# Shaping a minibinder against an insect phosphatidylethanolamine-binding protein

The target is a phosphatidylethanolamine-binding protein from Neoptera, a large group of winged insects, and the sequence here may cover just one domain of it. The binding site is a patch of strands and loops, which a 93-residue minibinder meets with two helices.

Target sequence: MTLETKFKNEQIIPDVVDEAPRSTLVVTFGTLQVDLGNELTPTQVQSPPSVAWWPEDNSYYTLVFTDPDAPSRANPIRREFLHWLVGNIPGGDVSKGEVLAEFLSSAPPKDSDLHRYTFLLYKQKGKIEFEEKRIPDTTREGRRHFSARKFAGKYGFGAAVAGNYYVAQWDEYVEEVNKKLAGT

Starting binder: HLEAEIEALYERLMGEFHAFVRRANRKFVRDVGKVDAELDEIKAAHGPAPAAARRDHKRRTQKHEGKYAREVRKMQKLSFREFKRQEAALRAR

The two are predicted to dock like this:
């Protein structure tokens, strides 16, 4: 099944984006690959993944990792929850980008069913002075009501050049995330 | 017509890149599985693994992870260069 078909069938189009990404983004958590809607657990995805795509020479990229299903897919009143945002990535090395929102692992609420954790990679027109306040991995402040669509439009990105997603539901690791965020 | 040929080229070479990544990942899974099995043997023989054994397991797992990441980065660069080379050849016709 194609990337576009998967995104449409799972309603990531239009819930998050208006167009399918051009290609599948390579996203790997430990030994586990994200593969267009496979189920992973919060425990399995607790650390930042490795990410790969075809980087053009002398280009900058923005990586978005977002959950449209906050607090649930059935009632997404906080859509979208921003999990990771890295801009000005030079070439294909996310670690050299400018972190706007630090990686916060999947923490779907108990009994909220599956959430669609979505990765989008955008090619920038050039280096950008991003206006957004930096968000550390110790708070939910600034992460709710994010819109990948509006963010891409604000900075003149076209459709994502790569993307992927997995689904996840609550497991016991979510309590560790909640404790981390409650202390701040 | 030309843009359709370029799109087909893109899809083919991107597909080859993803196939390579899947193969590299399967090897990575097998390599880590062997390291895990060695630690499991120590635990079976001795109960909780000694600190030195746990450090060795972590170091070897990280080495395999690094190797996987480098192989994927190398192939992403090579496959993109090949795409650009073939794209240029199509445009020059």
């Amino acid at each position: 099944m194609t990337l576009e078909t998967k995104f449409k069938n799972e309603q990531i189009i239009p819930d998050v984006v208006d167009e399918a990404p051009r290609s599948t983004l390579v996203v790997t958590f430990g030994t586990l690959q994200v593969d267009l809607g496979n189920e992973l657990t919060p425990t399995q995805v607790q650390s930042p993944p490795s990410v790969a795509w075809w980087p053009e020479d002398n280009s900058y990229y923005t990586l978005v990792f977002t959950d449209p299903d906050a607090p649930s897919r059935a009632n997404p009143i906080r859509r979208e929850f921003l999990h990771w945002l890295v801009g000005n990535i030079p070439g294909g090395d996310v670690s050299k980008g400018e972190v706007l929102a630090e990686f916060l692992s999947s923490a779907p609420p108990k009994d909220s069913d599956l959430h669609r954790y979505t990765f989008l990679l955008y090619k920038q027109k050039g280096k950008i002075e991003f206006e957004e306040k930096r968000i550390p991995d110790t708070t939910r402040e600034g992460r709710r009501h994010f819109s990948a669509r509006k963010f891409a439009g604000k900075y003149g990105f076209g459709a994502a050049v790569a993307g992927n997603y997995y689904v996840a539901q609550w497991d016991e690791y979510v309590e560790e995330v909640n404790k981390k965020l409650a202390g701040t | 017509h030309l843009e359709a040929e370029i799109e087909a080229l893109y899809e083919r070479l991107m597909g080859e890149f993803h196939a390579f990544v899947r193969r590299a990942n399967r090897k990575f899974v097998r390599d880590v599985g062997k390291v895990d099995a060695e630690l499991d043997e120590i635990k079976a023989a001795h109960g909780p693994a000694p600190a030195a054994a746990r450090r060795d397991h972590k170091r070897r797992t990280q080495k395999h992870e690094g190797k996987y990441a480098r192989e994927v980065r190398k192939m992403q660069k090579l496959s993109f260069r090949e795409f650009k080379r073939q794209e240029a050849a199509l445009r020059a016709r």

On the target, the strands contribute V26, T28, S50 and A52. The loops add R22 through T24, G30, T31, Q33, W53 through D57, G92 and D93.

All structures and binding effects described here come from computation, not measurement. In each round, a script makes one substitution in the baseline, the best binder so far, and only an improvement is carried forward.

## Round 1: E7Q

Provided E7Q is present, the binder's hold on the target is predicted to loosen. E7, on the binder's first helix, forms a salt bridge with target R22. Glutamine has nearly the same shape as glutamate but no charge, and it finds no lasting contact with the target. That suggests the charge is what holds this pair together. The baseline keeps E7.

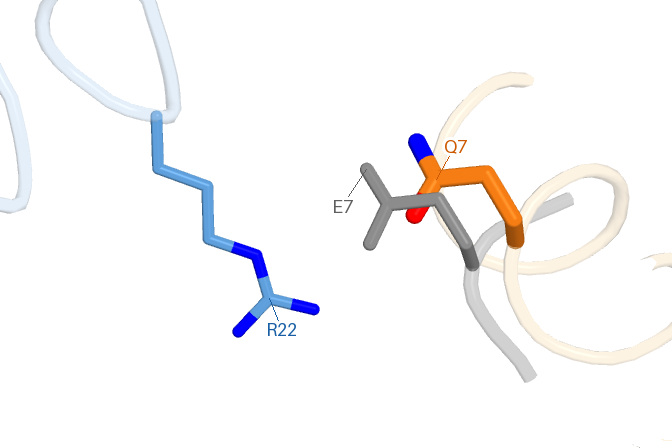
E7Q near target R22, with the old side chain in gray, the new one in orange and the target residue in blue. Only one of the repeated predictions is pictured each time, with dashes for its possible hydrogen bonds; the text goes by what most predictions agree on, which may be fewer bonds.

## Round 2: F17P

It would seem that F17P leaves predicted affinity far lower. Binder F17 lies within the first helix, against target V26 and W54, whereas the proline variant cannot be placed reliably on the target. Proline lacks the backbone NH needed for helical hydrogen bonding, so a distorted helix is a plausible cause. The substitution is dropped.

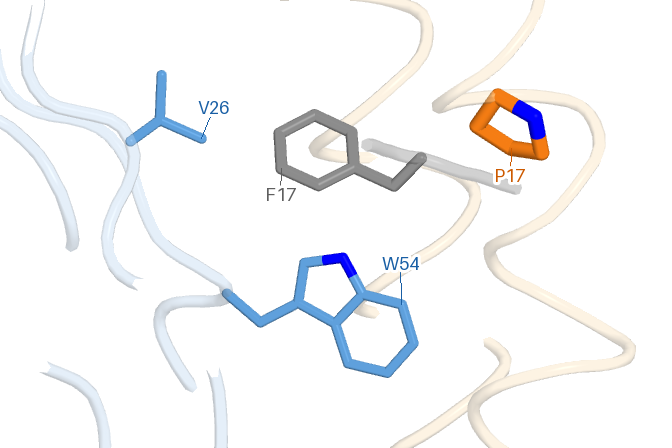
F17P laid onto the baseline's pose, beside target V26 and W54.

## Round 3: F17T

For the F17T variant, the computed strength of binding shrinks sharply. No dependable complex emerges, so what becomes of the contacts with target V26 and W54 is unclear. Threonine branches at its beta carbon, right beside the backbone, and such residues tend to sit poorly in helices. That may be the trouble here. The starting design remains the baseline.

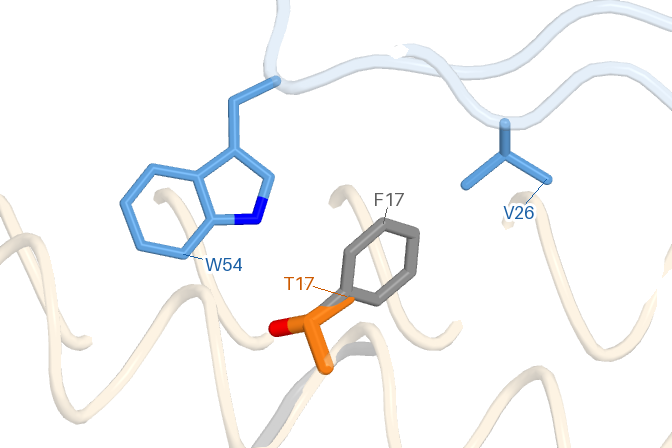
F17T overlaid on the baseline's pose, with target V26 and W54.

## Round 4: L13F

Probably, L13F leaves the binder binding less tightly, going by the prediction. L13, on the binder's first helix, is one of several side chains gathered around target W54. Phenylalanine is also hydrophobic, but the variant's position on the target is uncertain. Its larger, rigid ring may not fit the space that leucine occupies. L13 stays.

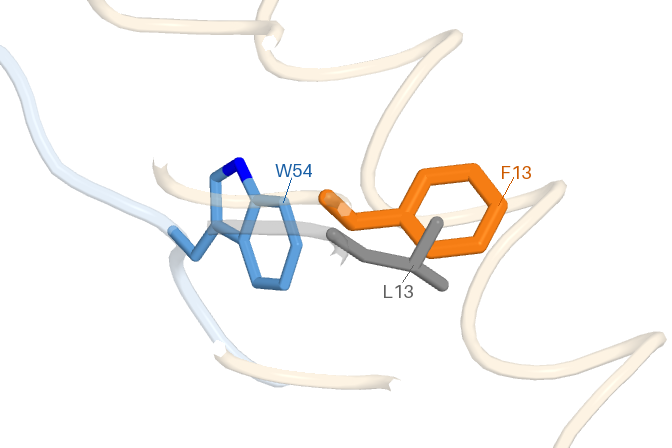
L13F next to target W54.

## Round 5: L13I

With L13I, the modelled association with the target seems to deteriorate badly. Isoleucine is the same size as the leucine that rests on target W54, yet it also yields no trustworthy binding arrangement. Together with the phenylalanine result, this suggests that hydrophobicity is not enough, and that leucine's shape and comfort in a helix matter too. The baseline is unchanged.

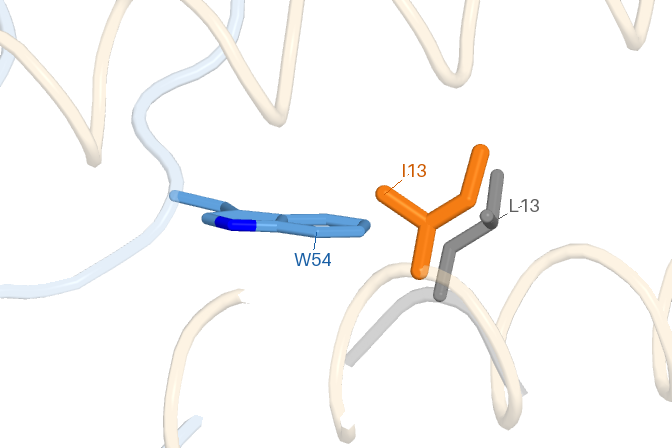
L13I beside target W54.

## Round 6: K77I

Provided K77I is present, the binder's hold is expected to tighten. Position 77 is on the binder's second helix, and neither lysine nor isoleucine makes a consistent contact with the target here. One turn away, however, binder R73 gains a salt bridge with target D93. The benefit may be indirect, perhaps through a small shift in how the helix sits, though the contacts do not show how. K77I joins the baseline.

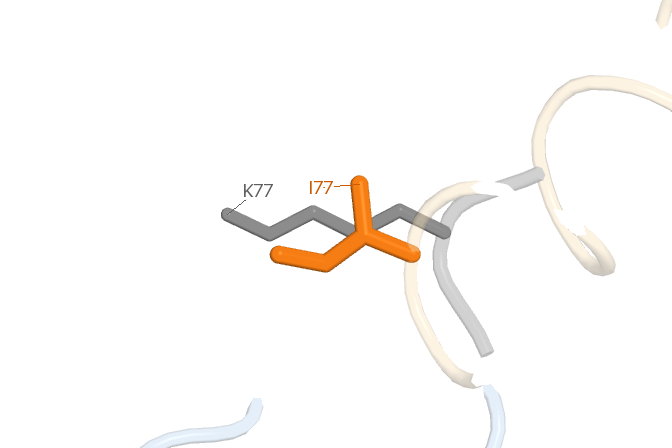
K77I on the binder, with no target residue close enough to be drawn.

## Round 7: E7S

It would seem that E7S leaves computed affinity much lower. The salt bridge to target R22 disappears, and the short, neutral serine only grazes that arginine. Both uncharged replacements at binder position 7 fare worse than glutamate, which points to a need for a negative charge with enough reach to meet R22. E7 is retained.

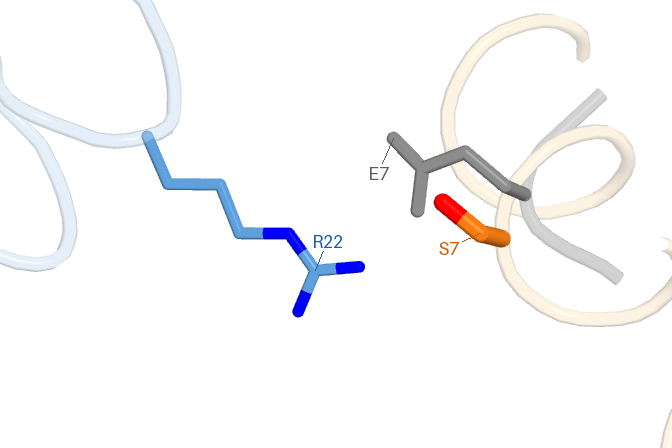
E7S alongside target R22.

## Round 8: F17S

For the F17S variant, the predicted strength of binding grows substantially. Serine gives up the phenylalanine's packing against target V26 and only brushes W54, but the binder's second helix changes its contacts. Binder Q76 trades its contact with target A52 and its hydrogen bond to the W53 backbone for packing on W54, while binder I77 settles against target P55.

Removing the bulky ring may let that helix sit better on the target loop. Size cannot be the whole story, given proline and threonine, although both were tried before K77I. Serine may succeed by being both small and unbranched. F17S is carried forward.

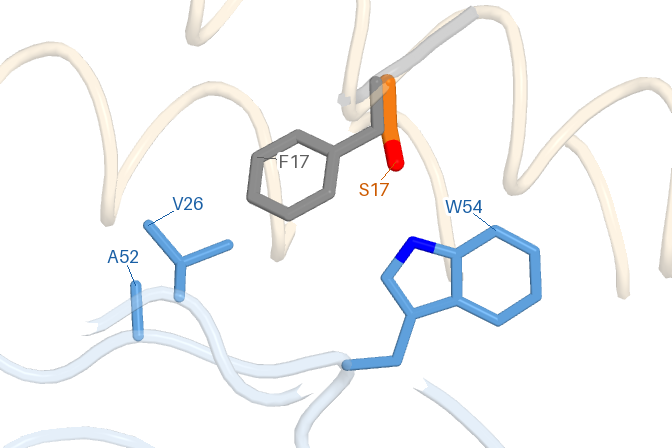
F17S with target V26, A52 and W54.

## Round 9: Q76A

Probably, Q76A leaves the binder binding about as tightly, as modelled. Binder Q76 lies against target W53 and W54, while alanine only skims those two and P55. Binder S79 also loses its hydrogen bond to target W54. These losses appear to cost little, or perhaps alanine's strong preference for helices offsets them. With no clear gain, the baseline keeps Q76.

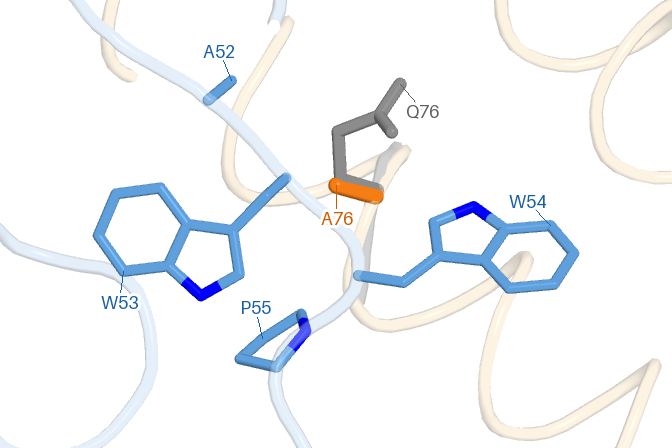
Q76A facing target A52, W53, W54 and P55.

## Round 10: N25Y

With N25Y, the predicted association seems to deteriorate. N25, on the binder's first helix, hydrogen bonds to the backbone of target T31 and touches Q33. Tyrosine keeps both interactions and adds packing on T31.

Elsewhere, binder Y68 switches its hydrogen bond from target T28 to Q33, and binder H18 and V29 lose their packing on target T24 and T31, respectively. Binder Q76 gains a hydrogen bond to target W54, and binder R81 a salt bridge to target D57. The larger ring seems to disturb more than these gains repay, so N25 stays.

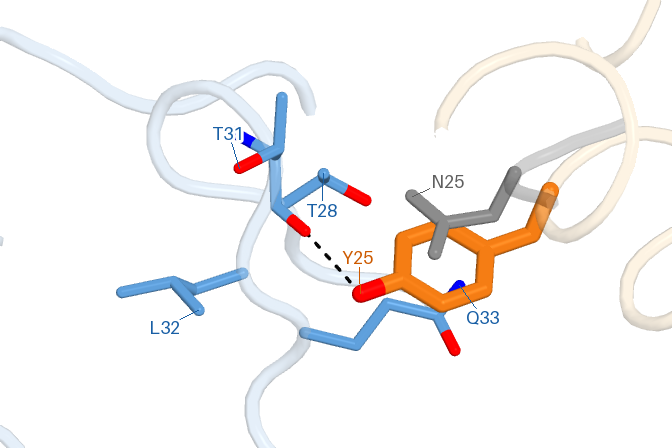
N25Y among target T28, T31, L32 and Q33.

## Round 11: F83W

Provided F83W is present, the binder's hold is predicted to loosen greatly. F83, on the binder's second helix, presses against target W54. Tryptophan does the same, and no other contact changes, so the contacts do not explain the drop. The larger ring may simply fit less comfortably. The baseline keeps F83.

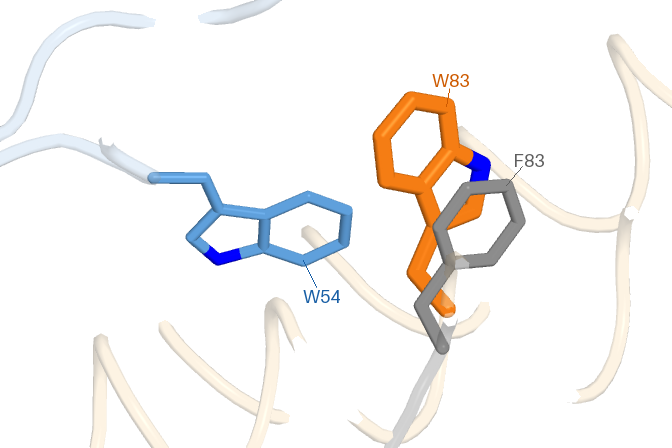
F83W next to target W54.

## Round 12: Q76V

It would seem that Q76V leaves modelled affinity far lower. Where the binder's glutamine meets target W53 and W54, valine leaves no convincing complex to inspect. Alanine is tolerated here, so the loss of glutamine is unlikely to be the cause. Valine's beta branch more plausibly strains the helix or crowds the target loop. The substitution is set aside.

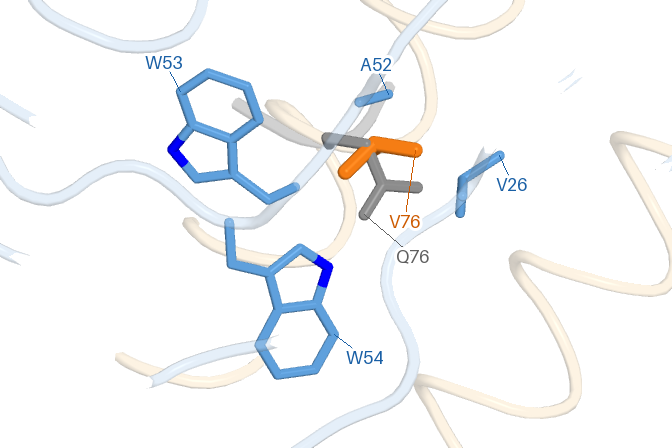
Q76V with target V26, A52, W53 and W54.

## Round 13: F83I

For the F83I variant, the expected strength of binding shrinks steeply. The binder loses an aromatic ring that rests on target W54, and its placement becomes unreliable. Since a larger aromatic and a smaller branched side chain both do badly, this position appears to favor the particular size and flat shape of phenylalanine. F83 remains.

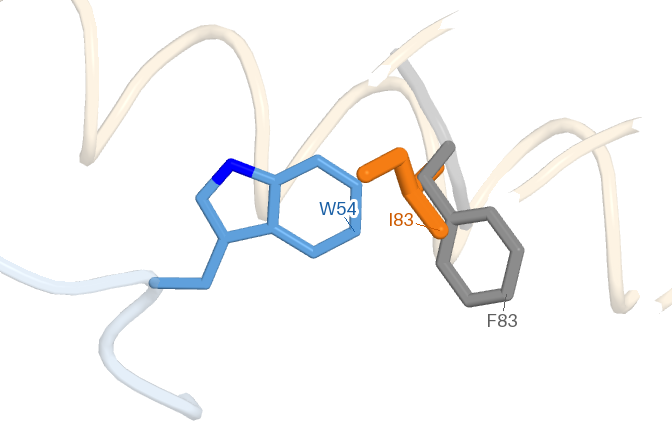
F83I laid onto the baseline's pose, beside target W54.

## Round 14: F28L

Probably, F28L leaves the binder binding more tightly, according to the prediction. F28, on the binder's first helix, covers target G30 and T31. Leucine touches only T31, and E65 on the binder's second helix takes up the contact with G30. Binder V29 no longer rests on T31. A trimmer hydrophobic side chain may let this target loop nestle better between the helices. F28L enters the baseline alongside K77I and F17S.

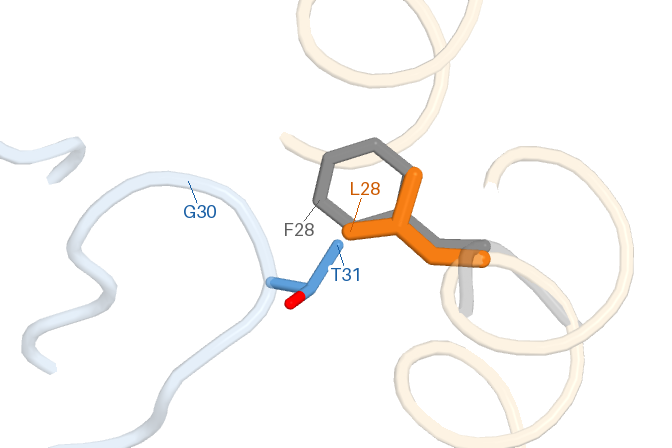
F28L near target G30 and T31.

## Round 15: A69L

With A69L, the computed association seems to hold. A69, on the binder's second helix, scarcely reaches target S50, whereas leucine sits against it. Binder R73 also gains hydrogen bonds to the backbones of target V51 and G92. The added contacts bring no clear benefit, possibly because covering polar groups means displacing the water around them. The baseline keeps A69.

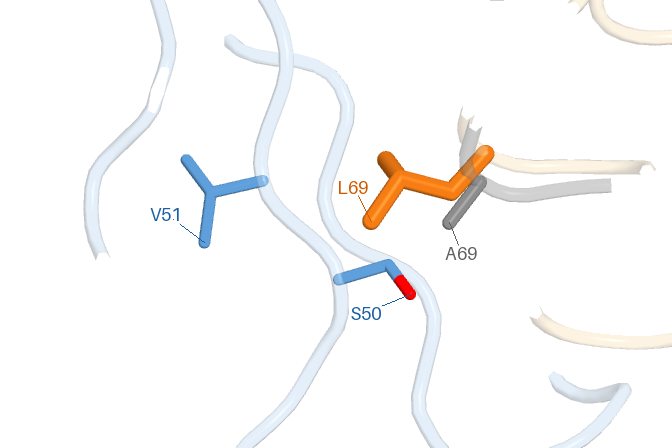
A69L beside target S50 and V51.

## Round 16: E65L

Provided E65L is present, the binder's grip is predicted to stay about the same. Glutamate and leucine at binder position 65 both lie against target G30. Glycine offers no side chain to pair with, so this contact probably depends more on simple closeness than on charge. E65 stays.

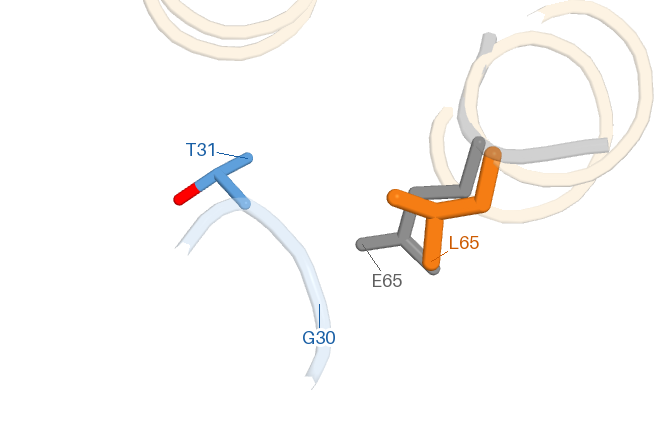
E65L with target G30 and T31.

## Round 17: Q76A

It would seem that Q76A, now on a baseline containing F28L, leaves predicted affinity about where it was. Alanine again makes only glancing contact with target W53, W54 and P55, and binder S79 again loses its hydrogen bond to W54. This time binder S17 gains packing on that tryptophan. The repeat suggests that neither the glutamine nor that hydrogen bond is essential. The baseline is unchanged.

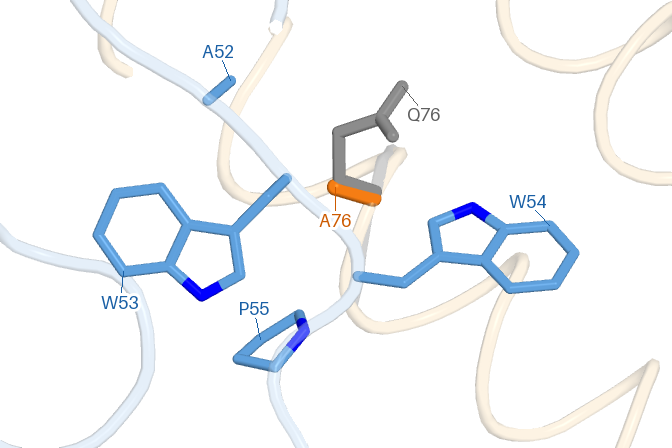
Q76A alongside target A52, W53, W54 and P55.

## Round 18: S17L

For the S17L variant, the modelled strength of binding shrinks dramatically. Leucine makes fuller contact with target W54 than serine does, but the changes of round 8 reverse. Binder Q76 leaves W54 and returns to target A52 and the W53 backbone, and binder I77 comes off target P55. Leucine and phenylalanine thus produce the same pattern, supporting the idea that bulk at binder position 17 keeps the second helix from its better arrangement. S17 is kept.

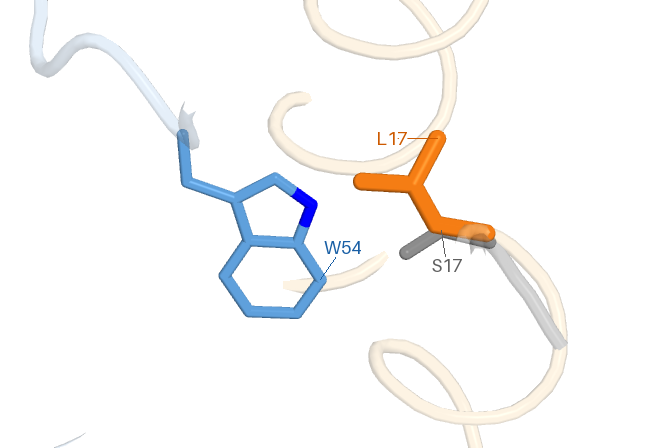
S17L next to target W54.

## The final design

The best design is the one from round 14, carrying F17S, F28L and K77I. It is predicted to bind far better than the starting design, and its interface is modelled with confidence.

Final binder: HLEAEIEALYERLMGESHAFVRRANRKLVRDVGKVDAELDEIKAAHGPAPAAARRDHKRRTQKHEGKYAREVRKMQILSFREFKRQEAALRAR

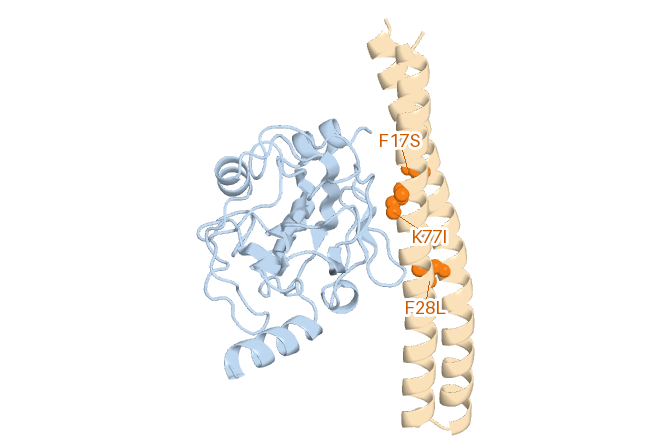
The whole final complex, with the target in pale blue, the binder in pale orange and the side chains changed by F17S, F28L and K77I as orange spheres.

## What this target wants from a binder

The predictions favor a closely fitted, mostly hydrophobic cradle around target W54, built from binder Y10, L13, M14, F80 and F83. Of these, only 13 and 83 are varied, and they prefer leucine and phenylalanine, respectively, over the other hydrophobic residues tried. Nearby position 17 does best with small, unbranched serine, apparently because it leaves room for the second helix to settle.

Around that cradle, the predictions favor glutamate at binder position 7 to pair with target R22, and isoleucine at 77, which comes with a salt bridge from binder R73 to target D93 and ends up against target P55. At the target's G30 and T31 loop, the binder does better with asparagine at 25 and leucine at 28 than with the aromatic alternatives. Binder positions 65 and 69 accept leucine, and 76 accepts alanine, with little predicted change.

The computed results argue against removing the charge at binder position 7, putting proline or a bulky side chain at 17, and using the beta-branched residues tried at 13, 17, 76 and 83. They also caution against adding contacts for their own sake, since a side chain that touches more of this target can cost its neighbors a better fit.